The target is a DUF4442 domain-containing protein, a member of a family named for a domain of unknown function. The chain shown may be only one domain of it.

Target sequence: MSGPVNKLGKLVAKINSSSAPAFLREGALSTAFNAQVKMAGVAGIHVETLTEQKSVVSLKNSFRVQNHIGGVHACGMALLAESASGMVFGMNVRDSHLPLLKSMSMSYVKRAKGDLKAVATLTDAQRDEIAKSDKGEVLVNVVVTDSAGDSPVECEMRWVWVPKRK

The binder is a nanobody, a single antibody domain that reaches its target mainly through three loops, CDR1, CDR2 and CDR3. Residues in both chains are numbered sequentially along the sequence shown, not by an antibody scheme.

Starting binder sequence: QVQLVESGGGLVQAGGSLRLSCAASGIIPNIGAMGWYRQAPGKERELVAGIQTNGSRKYYADSVKGRFTISRDNAKNTVYLQMNSLKPEDTAVYYCAAVRVDDGLPMYWGQGTQVTVSS

Modelled complex:
Amino acid sequence: MSGPVNKLGKLVAKINSSSAPAFLREGALSTAFNAQVKMAGVAGIHVETLTEQKSVVSLKNSFRVQNHIGGVHACGMALLAESASGMVFGMNVRDSHLPLLKSMSMSYVKRAKGDLKAVATLTDAQRDEIAKSDKGEVLVNVVVTDSAGDSPVECEMRWVWVPKRK
Amino acid sequence: QVQLVESGGGLVQAGGSLRLSCAASGIIPNIGAMGWYRQAPGKERELVAGIQTNGSRKYYADSVKGRFTISRDNAKNTVYLQMNSLKPEDTAVYYCAAVRVDDGLPMYWGQGTQVTVSS
Repeated sequence: MSGPVNKLGKLVAKINSSSAPAFLREGALSTAFNAQVKMAGVAGIHVETLTEQKSVVSLKNSFRVQNHIGGVHACGMALLAESASGMVFGMNVRDSHLPLLKSMSMSYVKRAKGDLKAVATLTDAQRDEIAKSDKGEVLVNVVVTDSAGDSPVECEMRWVWVPKRK
Repeated sequence: QVQLVESGGGLVQAGGSLRLSCAASGIIPNIGAMGWYRQAPGKERELVAGIQTNGSRKYYADSVKGRFTISRDNAKNTVYLQMNSLKPEDTAVYYCAAVRVDDGLPMYWGQGTQVTVSS
């Protein structure tokens, strides 16, 4: 029913409709994002799922993102949550508008074990507002889980959209 | 346009080794992943190994784990499949494949190279 609202969404829709195996599609999704966000590429942010409603993003506990004690660095966890929220948000922002992170907060409530996964979602009401209003802000829902299935961080990711300068 | 050219196939005795190469030419940026499929007679193509662009994630089908190794040389835009401990059931045409992020048309295929493993 509703189609892509921007250039990124158009590309992602074609990747998602491909008959290629999931491994290859996820490589394409990850490259589409990491080409835009170089820091995510350096950290190895991996995109499992990306639609207008949802992103599923992971970060492997690799040497390059480890803290002093062998777990994912606190800033790596923040990057993961920011990336997941920014992806699903960015799928909904018209090309005439600029998505910007207004604020993020992170509370590290438990030691993370292994690799991490973030799931970010937008409601239909939020998506409608992003598509219609000339500017605004939204708190994107993000849940981060570790390899043990626990939620080691609680986060708030607040994104805004504003018209591009004419 | 991406063109994929495979090489390195041939006839080999069981237990032997072959190294397949896949060279990509044309528009090389924005390849998200590359991989090797194989197709035995009467069977569908199956992905046996894959590598994502940054090399950090690799895939192997269960039937080839521990025997096959995929690698990539970004300077040459070339993907390799080192096949060790080959078995007669590895006999197939091997195809290089690439997924490109531009235009959302994700699959490019090579022409295939025959691998035959004799008992």

The site is mostly helical, with a greasy center and polar edges. In the starting model, CDR3 residues V99, V101 and M107 lie against the target's A20, L24, A28 and T31. The framework residues Y37 and L47 reach the target's P21, and CDR2 covers F23 and G27 and extends to H46 and K60.

Everything here, structures and outcomes alike, was computed from models and interface scores; nothing was measured in an experiment. Each candidate is compared with the baseline, the best design so far.

## Candidate 1: Q52L

In what direction, if any, would Q52L, in CDR2, move binding to the target?

Downward, by prediction. In the baseline, the Q52 side chain hydrogen-bonds to the backbone of the target's F23 and to H46, and also rests against F23 and G27. L52 keeps only the contact with F23. Leucine is about as large as glutamine but cannot hydrogen-bond through its side chain, which probably accounts for the loss. Q52 stays.

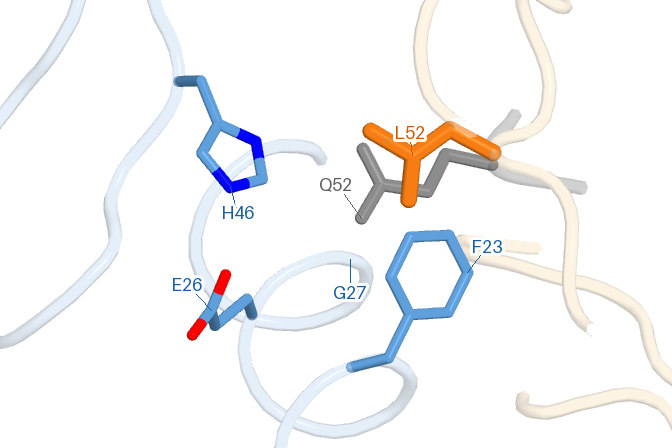
Close-up of Q52L, with the old side chain in gray, the new one in orange and target residues F23, E26, G27 and H46 in blue. Dashes in these pictures mark polar contacts in a single prediction; the text goes by what most predictions agree on, which may be fewer bonds.

## Candidate 2: L105F

Is L105F, in CDR3, deleterious to binding of the target?

No; it is predicted to be advantageous. L105 makes no steady contact with the target, whereas F105 settles against I15, S18 and A28. The binder's M107 loses its contact with A20 along the way. The larger, aromatic side chain likely covers a patch that leucine leaves open. The baseline now carries L105F.

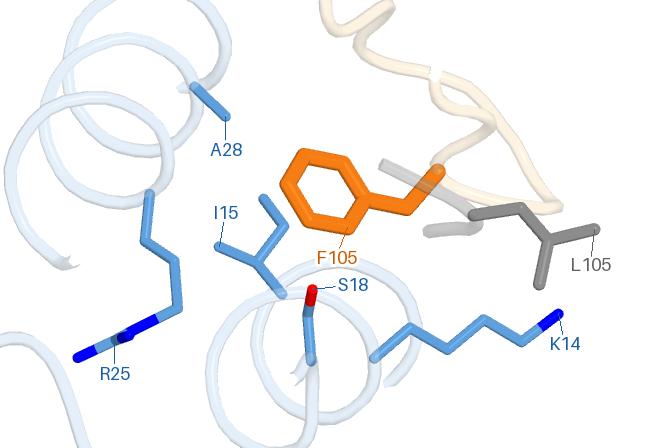
Close-up of L105F, with target residues K14, I15, S18, R25 and A28.

## Candidate 3: G50N and F105H

If G50N, in CDR2, and F105H, in CDR3, were adopted together, would they be worth keeping for binding purposes?

No, predicted binding declines sharply with them. In the baseline, G50 only grazes the target's F23, while F105 covers I15, S18 and A28. With both mutations, the model no longer places the binder reliably, so there are no trustworthy new contacts to read. Swapping a greasy phenylalanine for a more polar histidine may contribute, but this pair cannot say which mutation does the harm. Both are dropped.

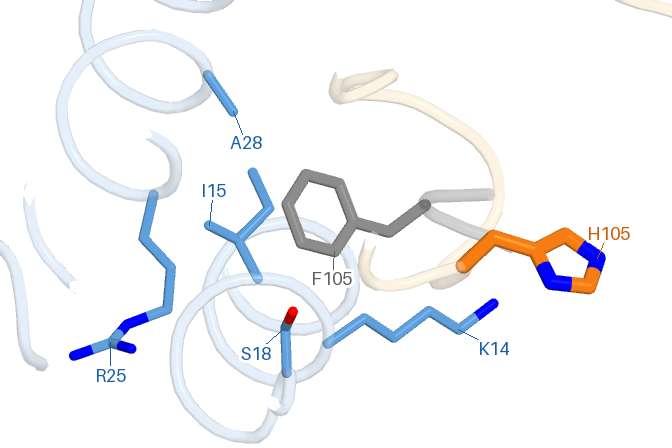
Close-up of F105H, with target residues K14, I15, S18, R25 and A28.

## Candidate 4: I31G and R57K

Evaluate how I31G, in CDR1, and R57K, in CDR2, together affect this binder compared with the baseline.

The pair probably underperforms the baseline, and by a wide margin. Residue 31 has only a faint contact with the target's T31 before and after. R57 touches H46 and K60 and hydrogen-bonds to S58; K57 keeps H46 and forms a salt bridge with E48 instead. Nearby, Q52 gives up its hydrogen bond to H46 and its contact with G27, though a few new hydrogen bonds appear elsewhere. The contacts do not clearly explain so large a drop. Glycine's extra flexibility in CDR1 is one possible factor, but the two mutations are not separated. The baseline keeps I31 and R57.

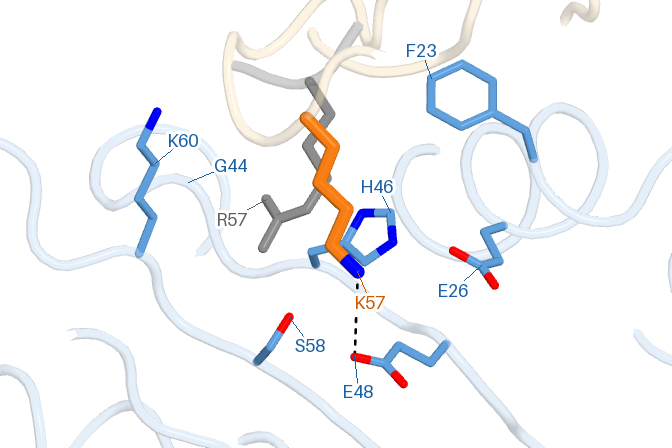
Close-up of R57K, with target residues F23, E26, G44, H46, E48, S58 and K60.

## Candidate 5: G50Y and F105M

Would ordering G50Y and F105M together give me a better binder than I have now?

No, a worse binder, according to the prediction. At first sight the contacts look richer: Y50 reaches F23 and L24, M105 keeps I15, S18 and A28 while adding L24 and R25, and the binder's D103 forms a salt bridge with the target's K14. But A33 loses L24, and Y37 and L47 both lose P21. The bulky tyrosine may be crowding out those contacts, although F105M could also play a part. Neither mutation is carried forward.

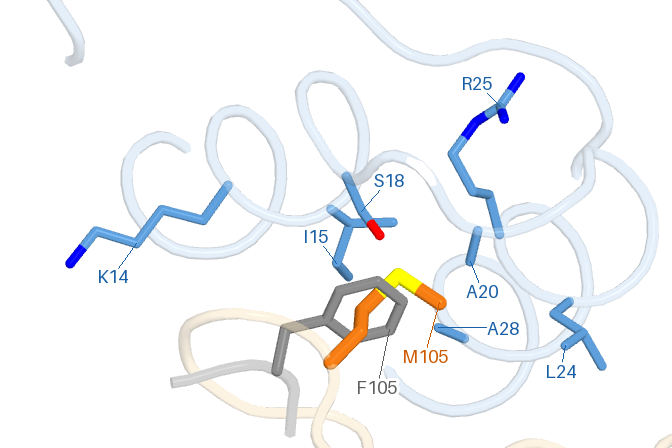
Close-up of F105M, with target residues K14, I15, S18, A20, L24, R25 and A28.

## Candidate 6: I31L and N54S

In what direction, if any, would I31L, in CDR1, and N54S, in CDR2, move binding to the target?

Upward, the model predicts. The visible change is at position 54. N54 merely brushes the target's G44, while S54 sits against S30 and hydrogen-bonds to N34. L31, like I31 before it, makes only slight contact with T31. A short polar side chain seems to suit the polar surface near S30 and N34, but since the mutations arrive together, the gain belongs to the pair. Both join L105F in the baseline.

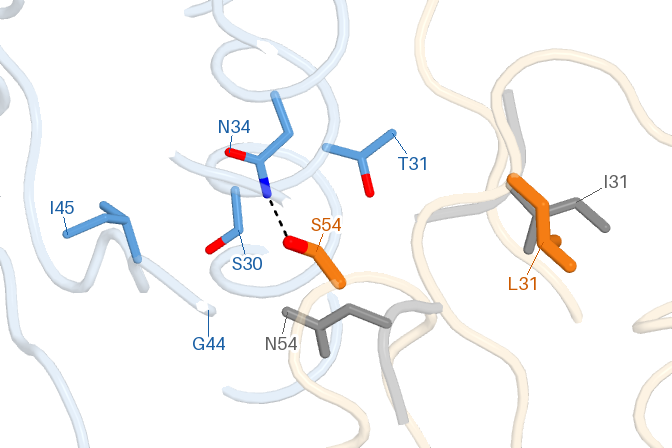
Close-up of N54S and I31L, with target residues S30, T31, N34, G44 and I45.

## Candidate 7: D102P

Is D102P, in CDR3, deleterious to binding of the target?

Yes, it is predicted to be deleterious. D102 itself does little, with only a light touch on the target's L11, and P102 loses even that. The more telling change is next door, where the backbone of D103 no longer hydrogen-bonds to K14. F105 gains a contact with A20, evidently not enough to compensate. Proline restricts the backbone, which may pull this stretch of CDR3 out of its preferred shape. D102 stays.

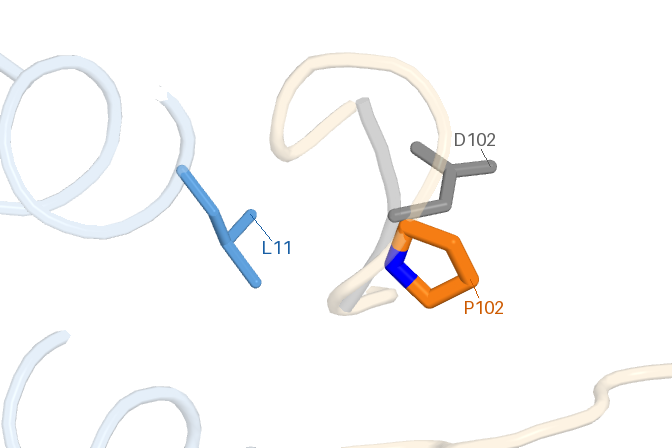
Close-up of D102P, with target residue L11.

## Candidate 8: I51L

If I51L, in CDR2, were adopted, would it be worth keeping for binding purposes?

Not especially; predicted binding barely changes. Both I51 and L51 make only marginal contact with the target's F23, and the one difference is that the binder's R57 now also touches F23. Isoleucine and leucine are equally greasy and nearly the same size, so a flat result is unsurprising. The baseline keeps I51.

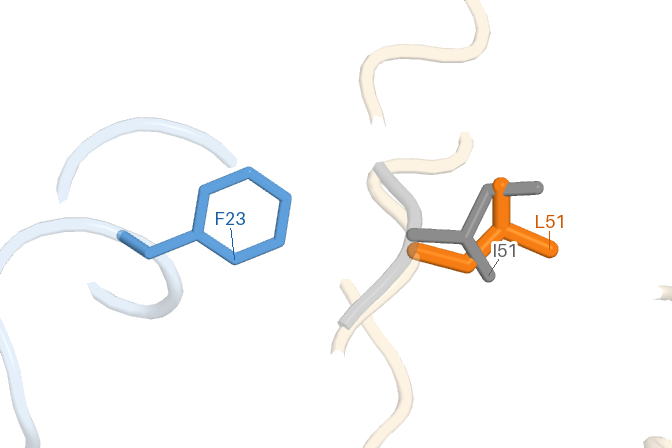
Close-up of I51L, with target residue F23.

## Candidate 9: F105H

Evaluate how F105H, in CDR3, affects this binder compared with the baseline, now that it is tried alone.

It probably underperforms the baseline. F105 rests against I15, S18 and A28, and H105 holds no steady contact with any of them. S54 also loses its contact with S30, while L47, R57 and V99 pick up small contacts that do not make up the difference. Histidine is aromatic too, so a ring alone is not enough; its smaller size and greater polarity probably suit this patch less well. The drop is milder than for the earlier pair with G50N, which hints that G50N was harmful as well. F105 stays.

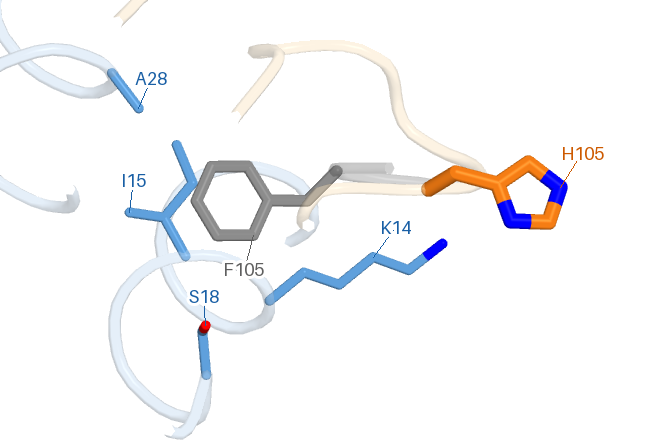
Close-up of F105H, with target residues K14, I15, S18 and A28.

## Candidate 10: G55N

Would ordering G55N, in CDR2, give me a better binder than I have now?

Yes, a better binder, as far as the model can tell. G55 has no steady contact with the target, but N55 hydrogen-bonds to S30 and lies against G44. Around it, S54 trades S30 for N34, the backbone of L31 hydrogen-bonds to T31, and R57 gives up its hydrogen bond to H46. Asparagine's polar side chain likely gives this position something to offer a polar neighbor. G55N enters the baseline.

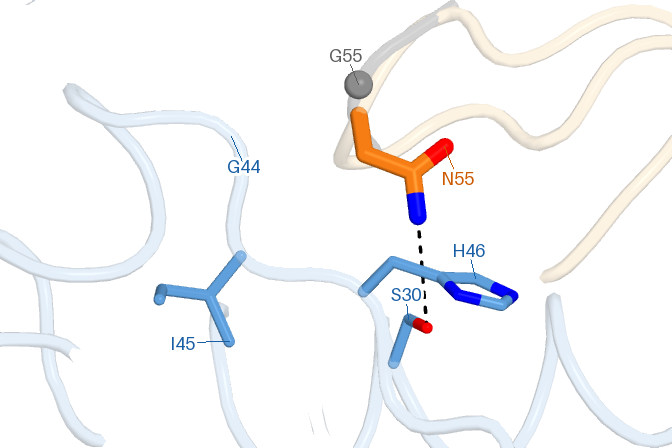
Close-up of G55N, with target residues S30, G44, I45 and H46.

## Candidate 11: G50V

In what direction, if any, would G50V, in CDR2, move binding to the target?

Downward, and the predicted drop is large. Yet V50 gains contact with F23 and L24, where G50 only grazed F23, and no other contact is listed as lost. The contacts therefore don't explain the result. One plausible reading is that space is tight here and valine's bulk strains the fit. G50 stays.

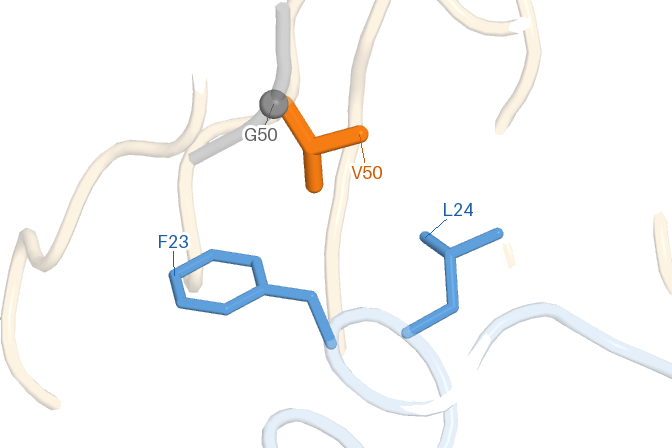
Close-up of G50V, with target residues F23 and L24.

## Candidate 12: K58I and M107E

Are K58I, in CDR2, and M107E, in CDR3, deleterious to binding of the target when made together?

No, the pair is predicted to be neutral. Residue 58 makes only slight contact with F23 either way. M107 lightly touches A20 and L24, while E107 rests more firmly on A20. L47 and R57 also gain contacts, with L24 and F23 respectively. Both positions probably sit where side-chain character matters little, though opposite effects could be canceling out. Neither mutation is adopted.

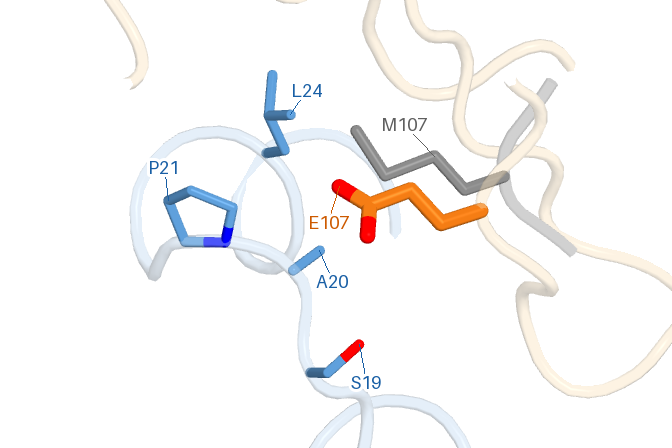
Close-up of M107E, with target residues S19, A20, P21 and L24.

## Candidate 13: S54A and K58I

If S54A and K58I, both in CDR2, were adopted together, would they be worth keeping for binding purposes?

No, predicted binding declines with them. S54 touches T31 and N34 and hydrogen-bonds to N34; A54 touches only S30. Position 58 again has just a faint contact with F23. Alanine's side chain cannot hydrogen-bond, which likely matters here. K58I was also part of the neutral pair before this, so suspicion falls on S54A, without proof. The baseline keeps S54 and K58.

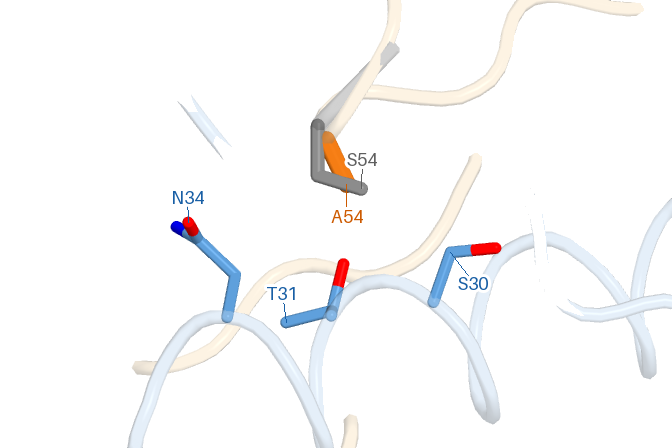
Close-up of S54A, with target residues S30, T31 and N34.

## Candidate 14: G50A and D102S

Evaluate how G50A, in CDR2, and D102S, in CDR3, together affect this binder compared with the baseline.

The pair probably matches the baseline. A50 makes firmer contact with F23 than G50 does, and R57 reaches F23 too. S102 keeps the same light touch on L11 as D102. Alanine adds only a methyl group, which is apparently small enough to fit at position 50. With no predicted gain, neither mutation is carried forward.

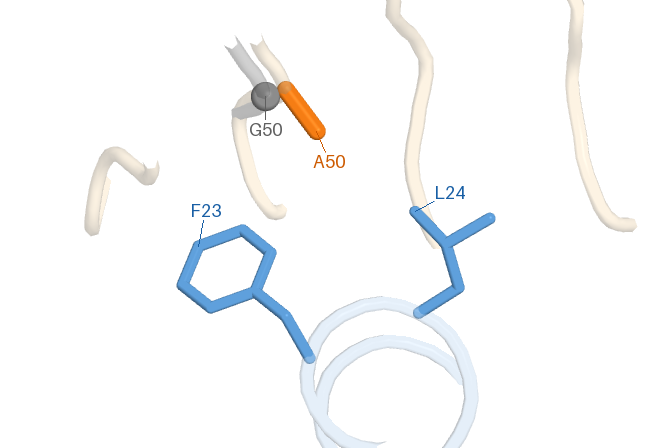
Close-up of G50A, with target residues F23 and L24.

## Candidate 15: G50E

Would ordering G50E, in CDR2, give me a better binder than I have now?

No, a much worse binder, the model predicts. G50's slight contact with F23 is replaced by nothing readable, because the binder can no longer be placed with confidence. Glutamate is both long and charged, a likely poor match for a tight spot beside the greasy F23 and L24. G50 stays.

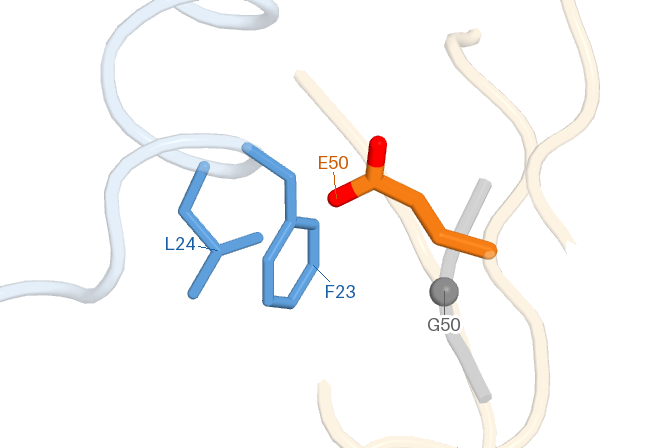
Close-up of G50E, with target residues F23 and L24.

## Candidate 16: G50A

In what direction, if any, would G50A, in CDR2, move binding to the target on its own?

No direction; it is predicted to stay put. A50 again gains contact with F23, and R57 does the same, yet neither shifts the outcome. The added methyl group is probably tolerated without being useful. It also suggests that D102S added little when the two were paired. The baseline keeps G50.

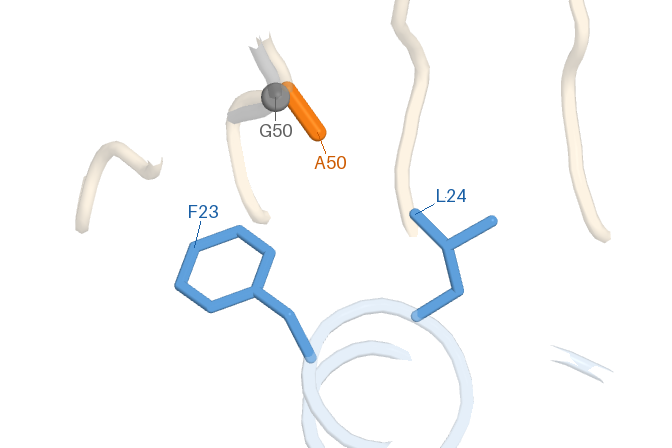
Close-up of G50A alone, with target residues F23 and L24.

## What this target wants from a binder

The overall best is the baseline carrying L105F, I31L, N54S and G55N, predicted to be far better than the starting binder.

Final binder sequence: QVQLVESGGGLVQAGGSLRLSCAASGIIPNLGAMGWYRQAPGKERELVAGIQTSNSRKYYADSVKGRFTISRDNAKNTVYLQMNSLKPEDTAVYYCAAVRVDDGFPMYWGQGTQVTVSS

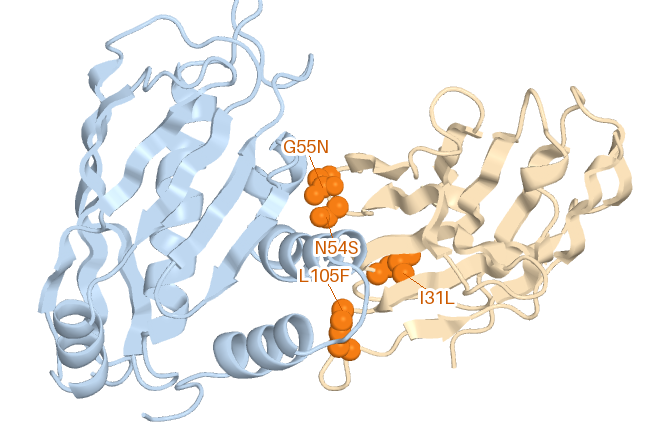
The whole final complex, with the target in pale blue, the binder in pale orange and the side chains that differ from the start as orange spheres.

The predictions favor a large, greasy aromatic at binder position 105, set against the target's I15, S18, R25 and A28. Phenylalanine beats both leucine and histidine there; methionine was only tried alongside G50Y, so its own effect is open.

In CDR2, they favor side chains that can hydrogen-bond. Q52 engages the backbone of F23, S54 pairs with N34, and N55 with S30. The case is clearest at 52 and 55, where single mutations were tried, and less certain at 54, where every change came with another.

Position 50 should stay small. Glycine and alanine are predicted to be equivalent, while valine and glutamate are much worse. Asparagine and tyrosine also fared badly, but only alongside changes at 105. More contact at this position does not mean better predicted binding.

In CDR3, avoid proline at 102, where aspartate works and serine appears acceptable. Positions 51, 58 and 107 look forgiving of the few changes tried. At 31, leucine is part of a favorable pair and glycine part of a poor one, so neither is settled, and nor is lysine at 57.

Finally, A33, Y37, L47, Y59, V99 and V101 supply much of the greasy contact with P21, F23, L24 and A28 in the final model. None was mutated, so keeping them is a sensible default rather than a tested lesson.